Side-chain replacements in a minibinder against Cornifelin

The target is Cornifelin from Bos taurus.

Target sequence: MSYPVTSQPQSASTCYQTQLSDWHTGLTDCCNDMPVCLCGTFAPLCLACRISDDFGECCCTPYLPGGLHSLRTGMRERYRIQGSIGKDWAALTFCLPCALCQMARELKIRE

Starting binder sequence: HPELEAAIEQRAFDPQFINFIAMNIISLRRRIREAEERLEQEPSEEAEEELRRLRGMLDFMEAIAPPHVQPTPEHYEEILDFLN

Computed backbone of the complex, before any changes:
């Protein structure tokens, strides 16, 4: 027997029945933090390393296959941010600097 | 500066950089339009400062944009709606 993908287990068996929130800043609000914006634009791997380190992961994680996608999804799960794995992939694929900058801004806000 | 120009030229045809420039320009233009409407309805020093800040950011983004970048809302609107 299988459960529908959209179905959610009851709270007694899971911890994800908490209220979901949204990102504090939009994907294209890069200019809200100009130093982060410049870093993500011209040194994206350096920004990714810093994000990974600030999140409690190894600075090498963004270089691993799927590492950056896992980091973004992990951040959403830790902070209960709405979204999906597919949208995480799309954000990183269509605009890596946008996604990195948004993640960096979110970490600074939630610290 | 020659270093900034080199960095831009190196990335001028990178789809990630092109999307970054175009999507941010589109977003800034929308935010400026909204800020102009707010200033018209409720004039204040804070509203004027916000509009000035947004215009400065747009000037910067347009200055670093390669000439082939076309930040047309029609091209990017579906992507922006999907990601947001």

Every structure and every effect on binding described here is a computed prediction, not a measurement.

Trial 1. Problem: Is Q16->T + N19->F, in the binder's second helix, harmful or helpful to the complex? Solution: Very harmful, by prediction. In the starting design, binder Q16 hydrogen-bonds to the target backbone at T93, C95 and L96, and binder N19 does so at F94. With a shorter threonine and a phenylalanine ring in their place, the binder cannot be positioned reliably, and neither replacement can be blamed alone. The starting design remains the parent, the best design so far, on which the next trial builds.

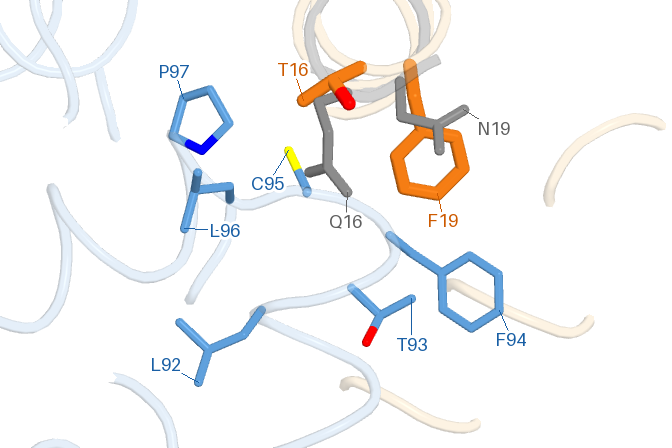
Q16->T + N19->F beside target residues L92 to P97, with old side chains gray, new ones orange and target residues blue. Only one of the repeated predictions is pictured each time, with dashes for its possible hydrogen bonds; only those that persist from model to model count as bonds in the text.

Trial 2. Problem: Would you estimate that S27->N, in the second helix, strengthens, weakens or preserves binding? Solution: It strengthens predicted binding. Binder S27 hydrogen-bonds to T28 in a target loop. Asparagine keeps that bond, rests against T28, and adds bonds to the T28 backbone and to target D29. Its longer amide side chain can both donate and accept hydrogen bonds, which probably suits this polar loop. The variant becomes the parent.

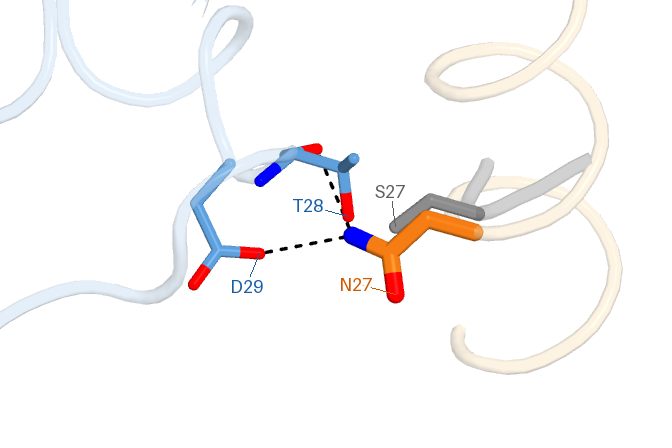
S27->N beside target T28 and D29.

Trial 3. Problem: Should the I79->R variant, altered in the fourth helix, bind worse than the parent? Solution: Yes, it is expected to bind worse. Binder I79 lies against target F94, whereas arginine finds no lasting partner. Binder L83 picks up contact with F94, but binder N27 loses a hydrogen bond to target T28. A charged side chain seems a poor substitute for hydrocarbon beside this ring, and the parent stays.

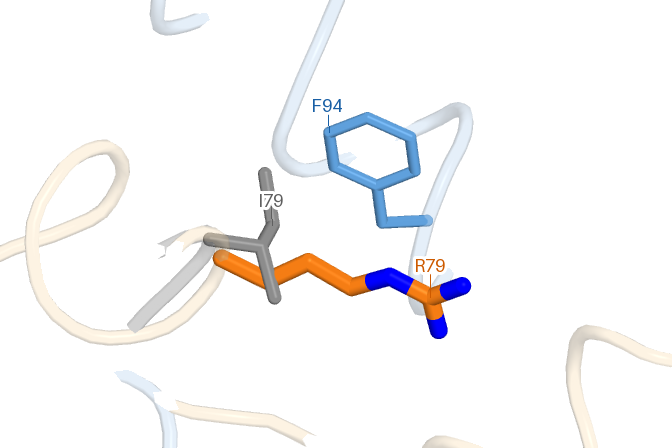
I79->R beside target F94.

Trial 4. Problem: What is the binding outcome of I79->T? Solution: A predicted reduction. Threonine still touches target F94 and is branched like isoleucine, but it is smaller and carries a hydroxyl. Together with the arginine result, this suggests that binder position 79 needs a sizeable nonpolar surface, and that contact alone is not enough. The parent keeps I79.

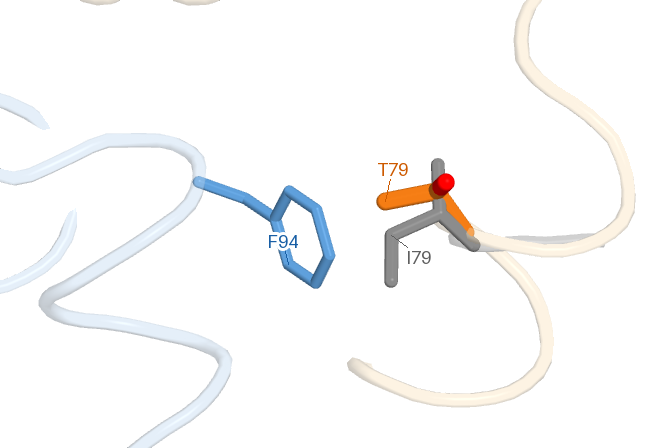
I79->T beside target F94.

Trial 5. Problem: If R31->Y, in the second helix, were the only difference from the parent, would binding remain the same? Solution: No, it is predicted to decrease. Binder R31 forms a salt bridge with target D29 and a hydrogen bond with target N32. Tyrosine hydrogen-bonds to D29 and leans on target C31, but gives up the charge pairing and the link to N32. New contacts from binder R11 and N19 apparently do not compensate, so R31 stays.

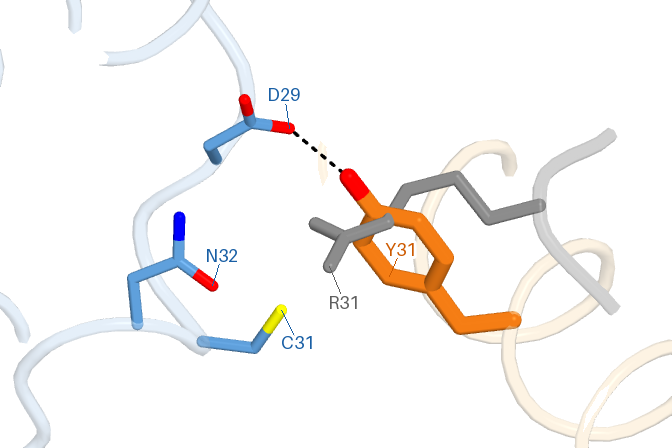
R31->Y beside target D29, C31 and N32.

Trial 6. Problem: Is F20->M, in the second helix, harmful or helpful to the complex? Solution: Helpful, with a large predicted gain. Binder F20 sits among target C30, C37, T41, C95, P97 and C98. Methionine leaves C30 and C37 while keeping the rest, so added contacts cannot explain the gain. A flexible nonpolar chain may simply fit this cysteine-rich patch more comfortably than a rigid ring. The new parent carries M20 and N27.

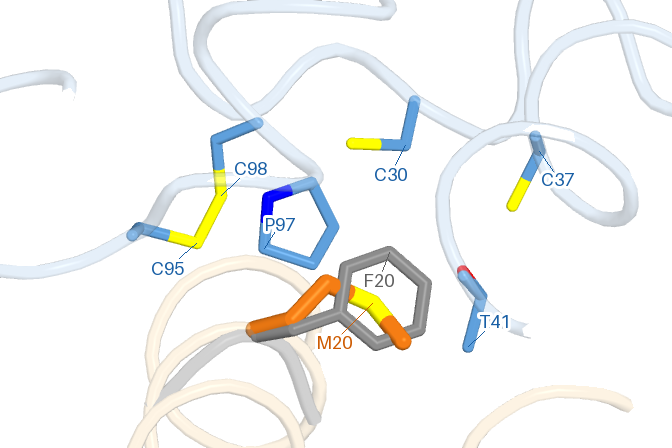
F20->M among target C30, C37, T41, C95, P97 and C98.

Trial 7. Problem: With M20 in place, does the reversal N27->S strengthen, weaken or preserve binding? Solution: It weakens it, by the computed estimate. Serine retains a hydrogen bond to target T28 but loses those to the T28 backbone and D29, and binder R31 lets go of target N32. Asparagine's advantage therefore holds with either phenylalanine or methionine at binder position 20, and the parent keeps it.

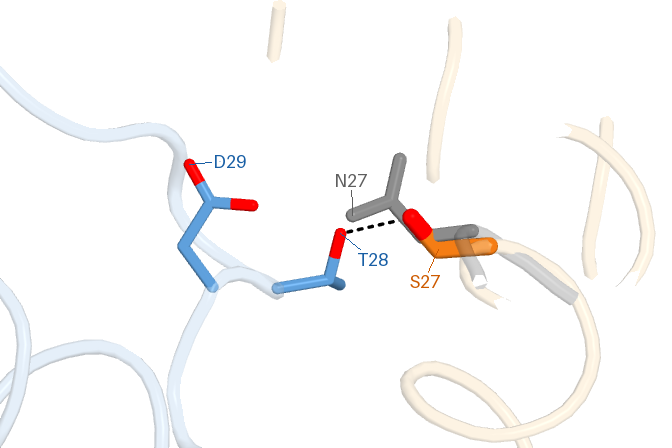
N27->S beside target T28 and D29.

Trial 8. Problem: Should the N24->Q variant, altered in the second helix, bind worse than the parent? Solution: No, it is predicted to bind about the same. Binder N24 touches target T28 and C30 and hydrogen-bonds to the C30 backbone. The longer glutamine bonds to the backbone of both and rests against target C30 and C31. Binder N19 and M20 gain packing, while binder M23 leaves target C95 and binder R31 loses its salt bridge. Gains and losses appear to cancel, and the parent is unchanged.

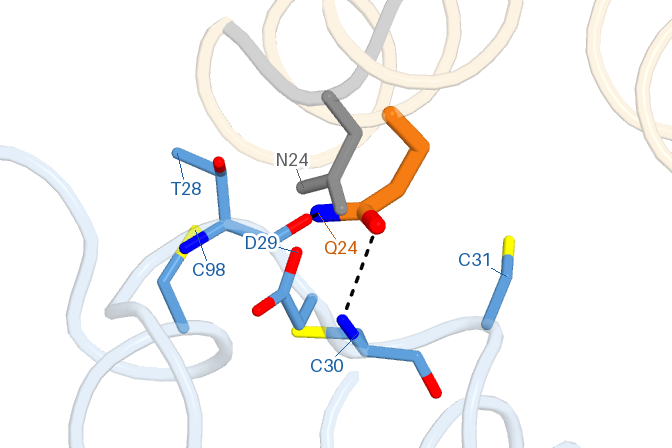
N24->Q beside target residues T28 to C31 and C98.

Trial 9. Problem: What is the binding outcome of F82->L + L83->A, in the fourth helix? Solution: A predicted improvement. Binder F82 lies against target G86, K87 and A90, whereas leucine only grazes the target. Alanine at 83 keeps target A90 and A91 but no longer reaches L27. The backbone of binder N84 gains a hydrogen bond to target K87, and binder M23 loses target T28. Smaller side chains may let the binder's end settle better, though neither replacement can be credited alone. Both enter the parent.

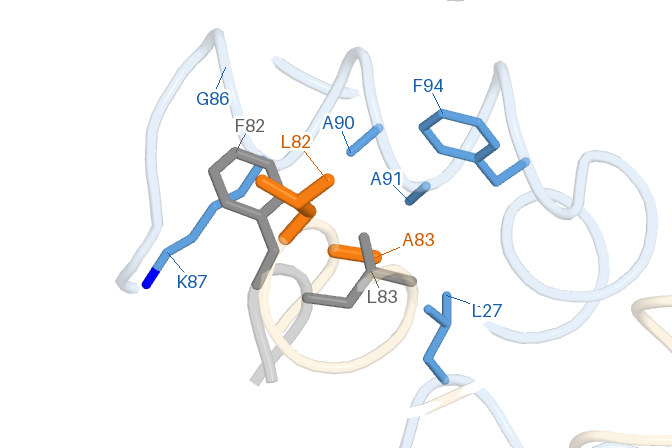
F82->L + L83->A beside target L27, G86, K87, A90, A91 and F94.

Trial 10. Problem: If A7->F, in the first helix, were the only difference from the parent, would binding remain the same? Solution: No, it is predicted to fall sharply. Both alanine and phenylalanine touch target F42, but with the larger residue, binder R11 and F17 lose their hold on it. The added ring probably crowds out these neighbours, and new contacts at target C31 and M34 do not make up the difference. The parent keeps A7.

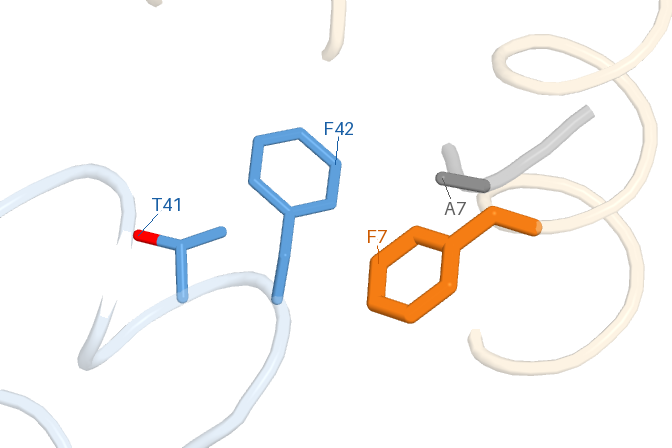
A7->F beside target T41 and F42.

Trial 11. Problem: Is I8->K + A83->M, in the first and fourth helices, harmful or helpful to the complex? Solution: Harmful, by prediction. Binder I8 rests on target F42, while lysine makes no persistent contact. Methionine extends the reach of position 83 to target L27 and F94. Meanwhile binder L4 and F17 lose F42, and binder N27 loses a bond to target T28. Loss of nonpolar cover around F42 is a plausible cause, but the two replacements cannot be separated. Neither is kept.

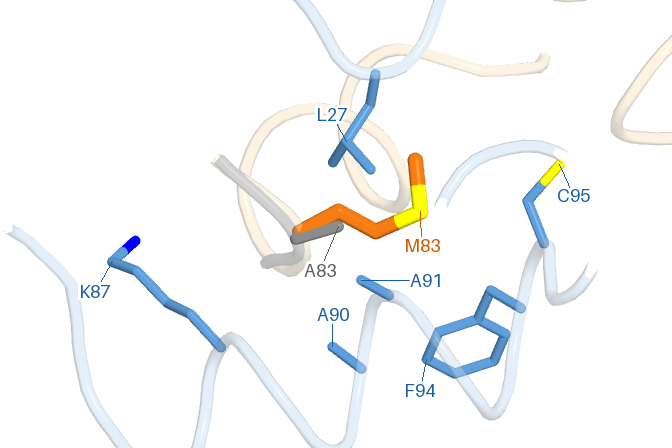
A83->M beside target L27, K87, A90, A91, F94 and C95.

Trial 12. Problem: Would you estimate that R11->Y + M20->E, in the first and second helices, strengthens, weakens or preserves binding? Solution: It greatly weakens predicted binding. In the parent, binder R11 lies along target F42 and bonds to its backbone, while binder M20 meets target T41, C95, P97 and C98. The variant yields no trustworthy arrangement to compare. Burying glutamate's charge in that largely nonpolar patch could be costly, as could losing the arginine. The parent stands.

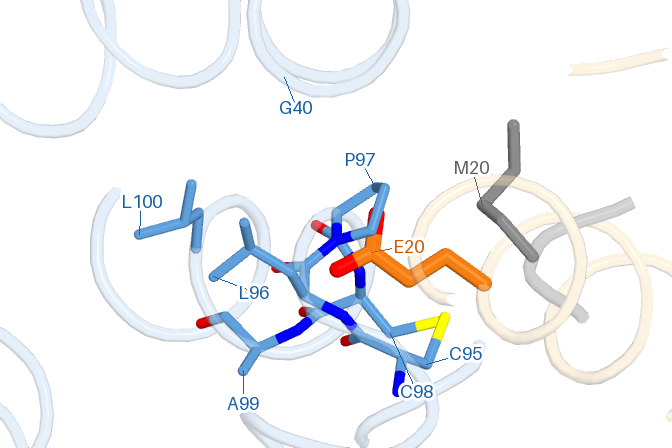
M20->E near target G40 and C95 to L100, with the variant laid onto the parent's pose.

Trial 13. Problem: Should the Q16->I variant bind worse than the parent? Solution: No, its predicted binding is about the same. The isoleucine side chain cannot make glutamine's hydrogen bonds to the target backbone at T93, C95 and L96, but it nestles against target F94, C95 and P97. Nonpolar packing can apparently stand in for those bonds. With no clear gain, the parent keeps Q16.

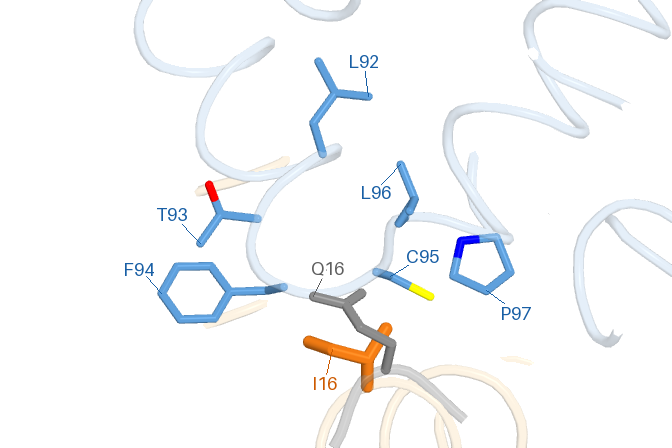
Q16->I beside target residues L92 to P97.

Trial 14. Problem: What is the binding outcome of I8->F + N27->Q? Solution: A large predicted reduction. Phenylalanine at 8 keeps target F42 and adds L38, but binder L4 loses F42 and binder R11 loses its bond to that residue's backbone. Glutamine at 27 still touches target T28, yet makes none of asparagine's hydrogen bonds to T28 and D29. Crowding at one site and excess length at the other may both contribute. Neither replacement is carried forward.

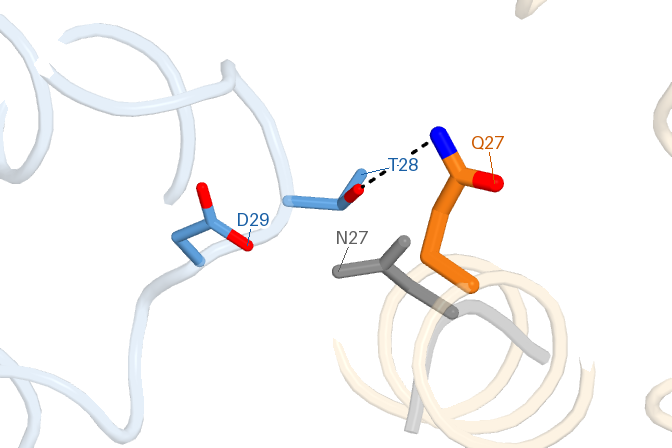
N27->Q beside target T28 and D29.

Trial 15. Problem: If Q16->P + N24->M were all that differed from the parent, would binding remain the same? Solution: No, it is expected to decrease greatly. Binder Q16 and N24 both hydrogen-bond to the target backbone, around C95 and at C30 respectively, and both amides are removed. Proline may also distort the second helix. The variant has no dependable placement on the target, so these explanations remain conjecture. The parent is retained.

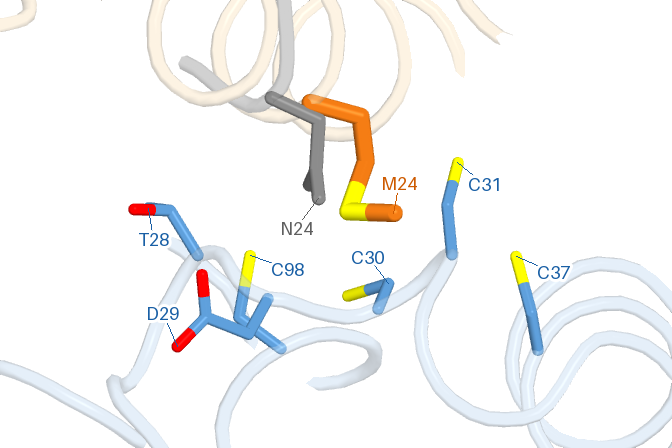
N24->M near target T28 to C31, C37 and C98, with the variant laid onto the parent's pose.

Trial 16. Problem: Is F17->Q, in the second helix, harmful or helpful to the complex? Solution: Strongly harmful, as modelled. Binder F17 presses against target T41 and F42. Glutamine keeps T41 and even bonds to its backbone, but loses F42. Binder L4 and A7 also lose F42, and binder R11 loses its backbone bond there. The aromatic ring seems to hold this nonpolar cluster together, a role that extra packing by binder Q16, N19 and M20 does not fill. F17 stays.

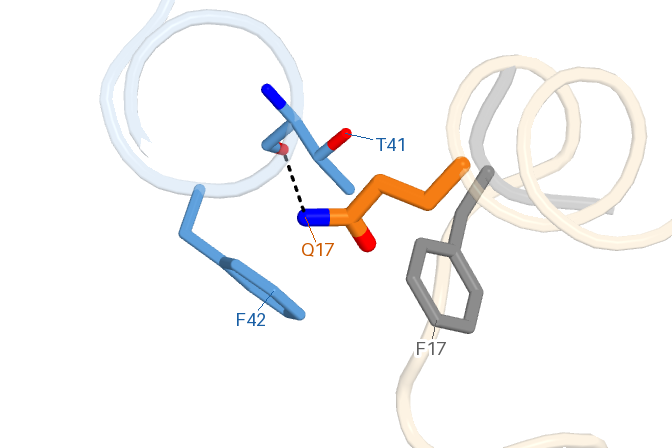
F17->Q beside target T41 and F42.

Trial 17. Problem: By your best estimate, does R31->W strengthen, weaken or preserve binding? Solution: It is predicted to weaken it severely. Tryptophan is bulky and uncharged where binder R31 pairs with target D29 and bonds to N32. The complex is too uncertain for new contacts to be read. Since tyrosine also fares worse, this site probably prefers a flexible, positive side chain to an aromatic one. The parent keeps R31.

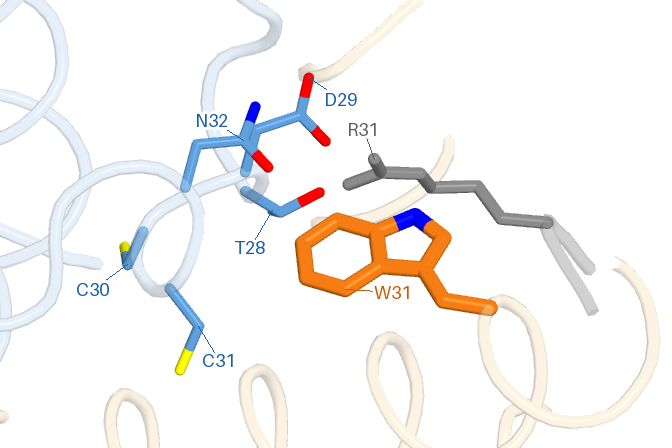
R31->W beside target residues T28 to N32.

Trial 18. Problem: Should the T72->N variant, altered in a binder loop, bind worse than the parent? Solution: No, it is expected to bind about the same. Neither threonine nor asparagine stays in contact with the target, so this exchange of small polar residues presumably leaves the interface undisturbed. The parent is unchanged.

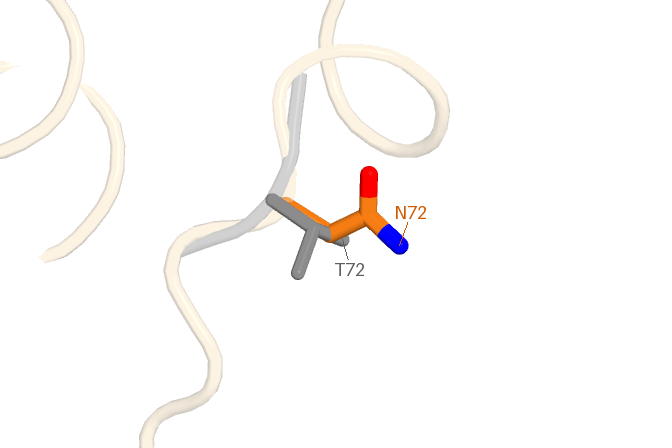
T72->N, with no target residue near enough to be drawn.

The best design overall carries F20->M + S27->N + F82->L + L83->A. It is predicted to bind far better than the starting design, and its interface is modelled with confidence.

Final binder sequence: HPELEAAIEQRAFDPQFINMIAMNIINLRRRIREAEERLEQEPSEEAEEELRRLRGMLDFMEAIAPPHVQPTPEHYEEILDLAN

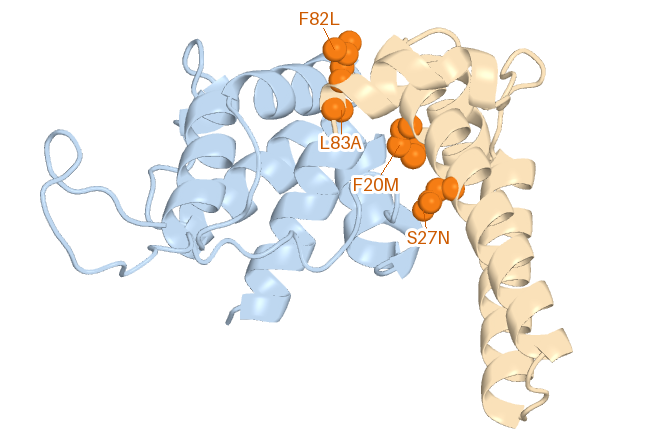
The whole final complex, with the target pale blue, the binder pale orange and the side chains that differ from the start as orange spheres.

What, then, does Cornifelin want from a binder? Around target F42, the predictions favor a closely fitted cluster of binder L4, A7, I8 and F17, with R11 bonding to the target backbone. Position 7 does better small and position 17 aromatic, and every variant seen to lose contacts with F42 fares worse.

Along the binder's second helix, they favor flexible, nonpolar methionine at 20 against target T41, C95, P97 and C98. The target's polar stretch of T28, D29 and N32 is best met by asparagine at 27 and arginine at 31. Binder positions 16 and 24 allow some choice: glutamine or isoleucine at 16, asparagine or glutamine at 24. In the fourth helix, the predictions favor isoleucine at 79 against target F94, and the smaller pair L82 and A83 near target A90. Binder M57, F60 and M61 cover target C31, M34 and L38, but their preferences are untested.

The predictions argue against bulk at binder position 7, polar side chains at 17 or 79, and aromatic rings at 20 or 31. Charge at 8 or 20, proline at 16 and glutamine at 27 are also suspect, though each appears only alongside another replacement. Overall, they favor side chains that fit their own patch of the target without displacing their neighbours.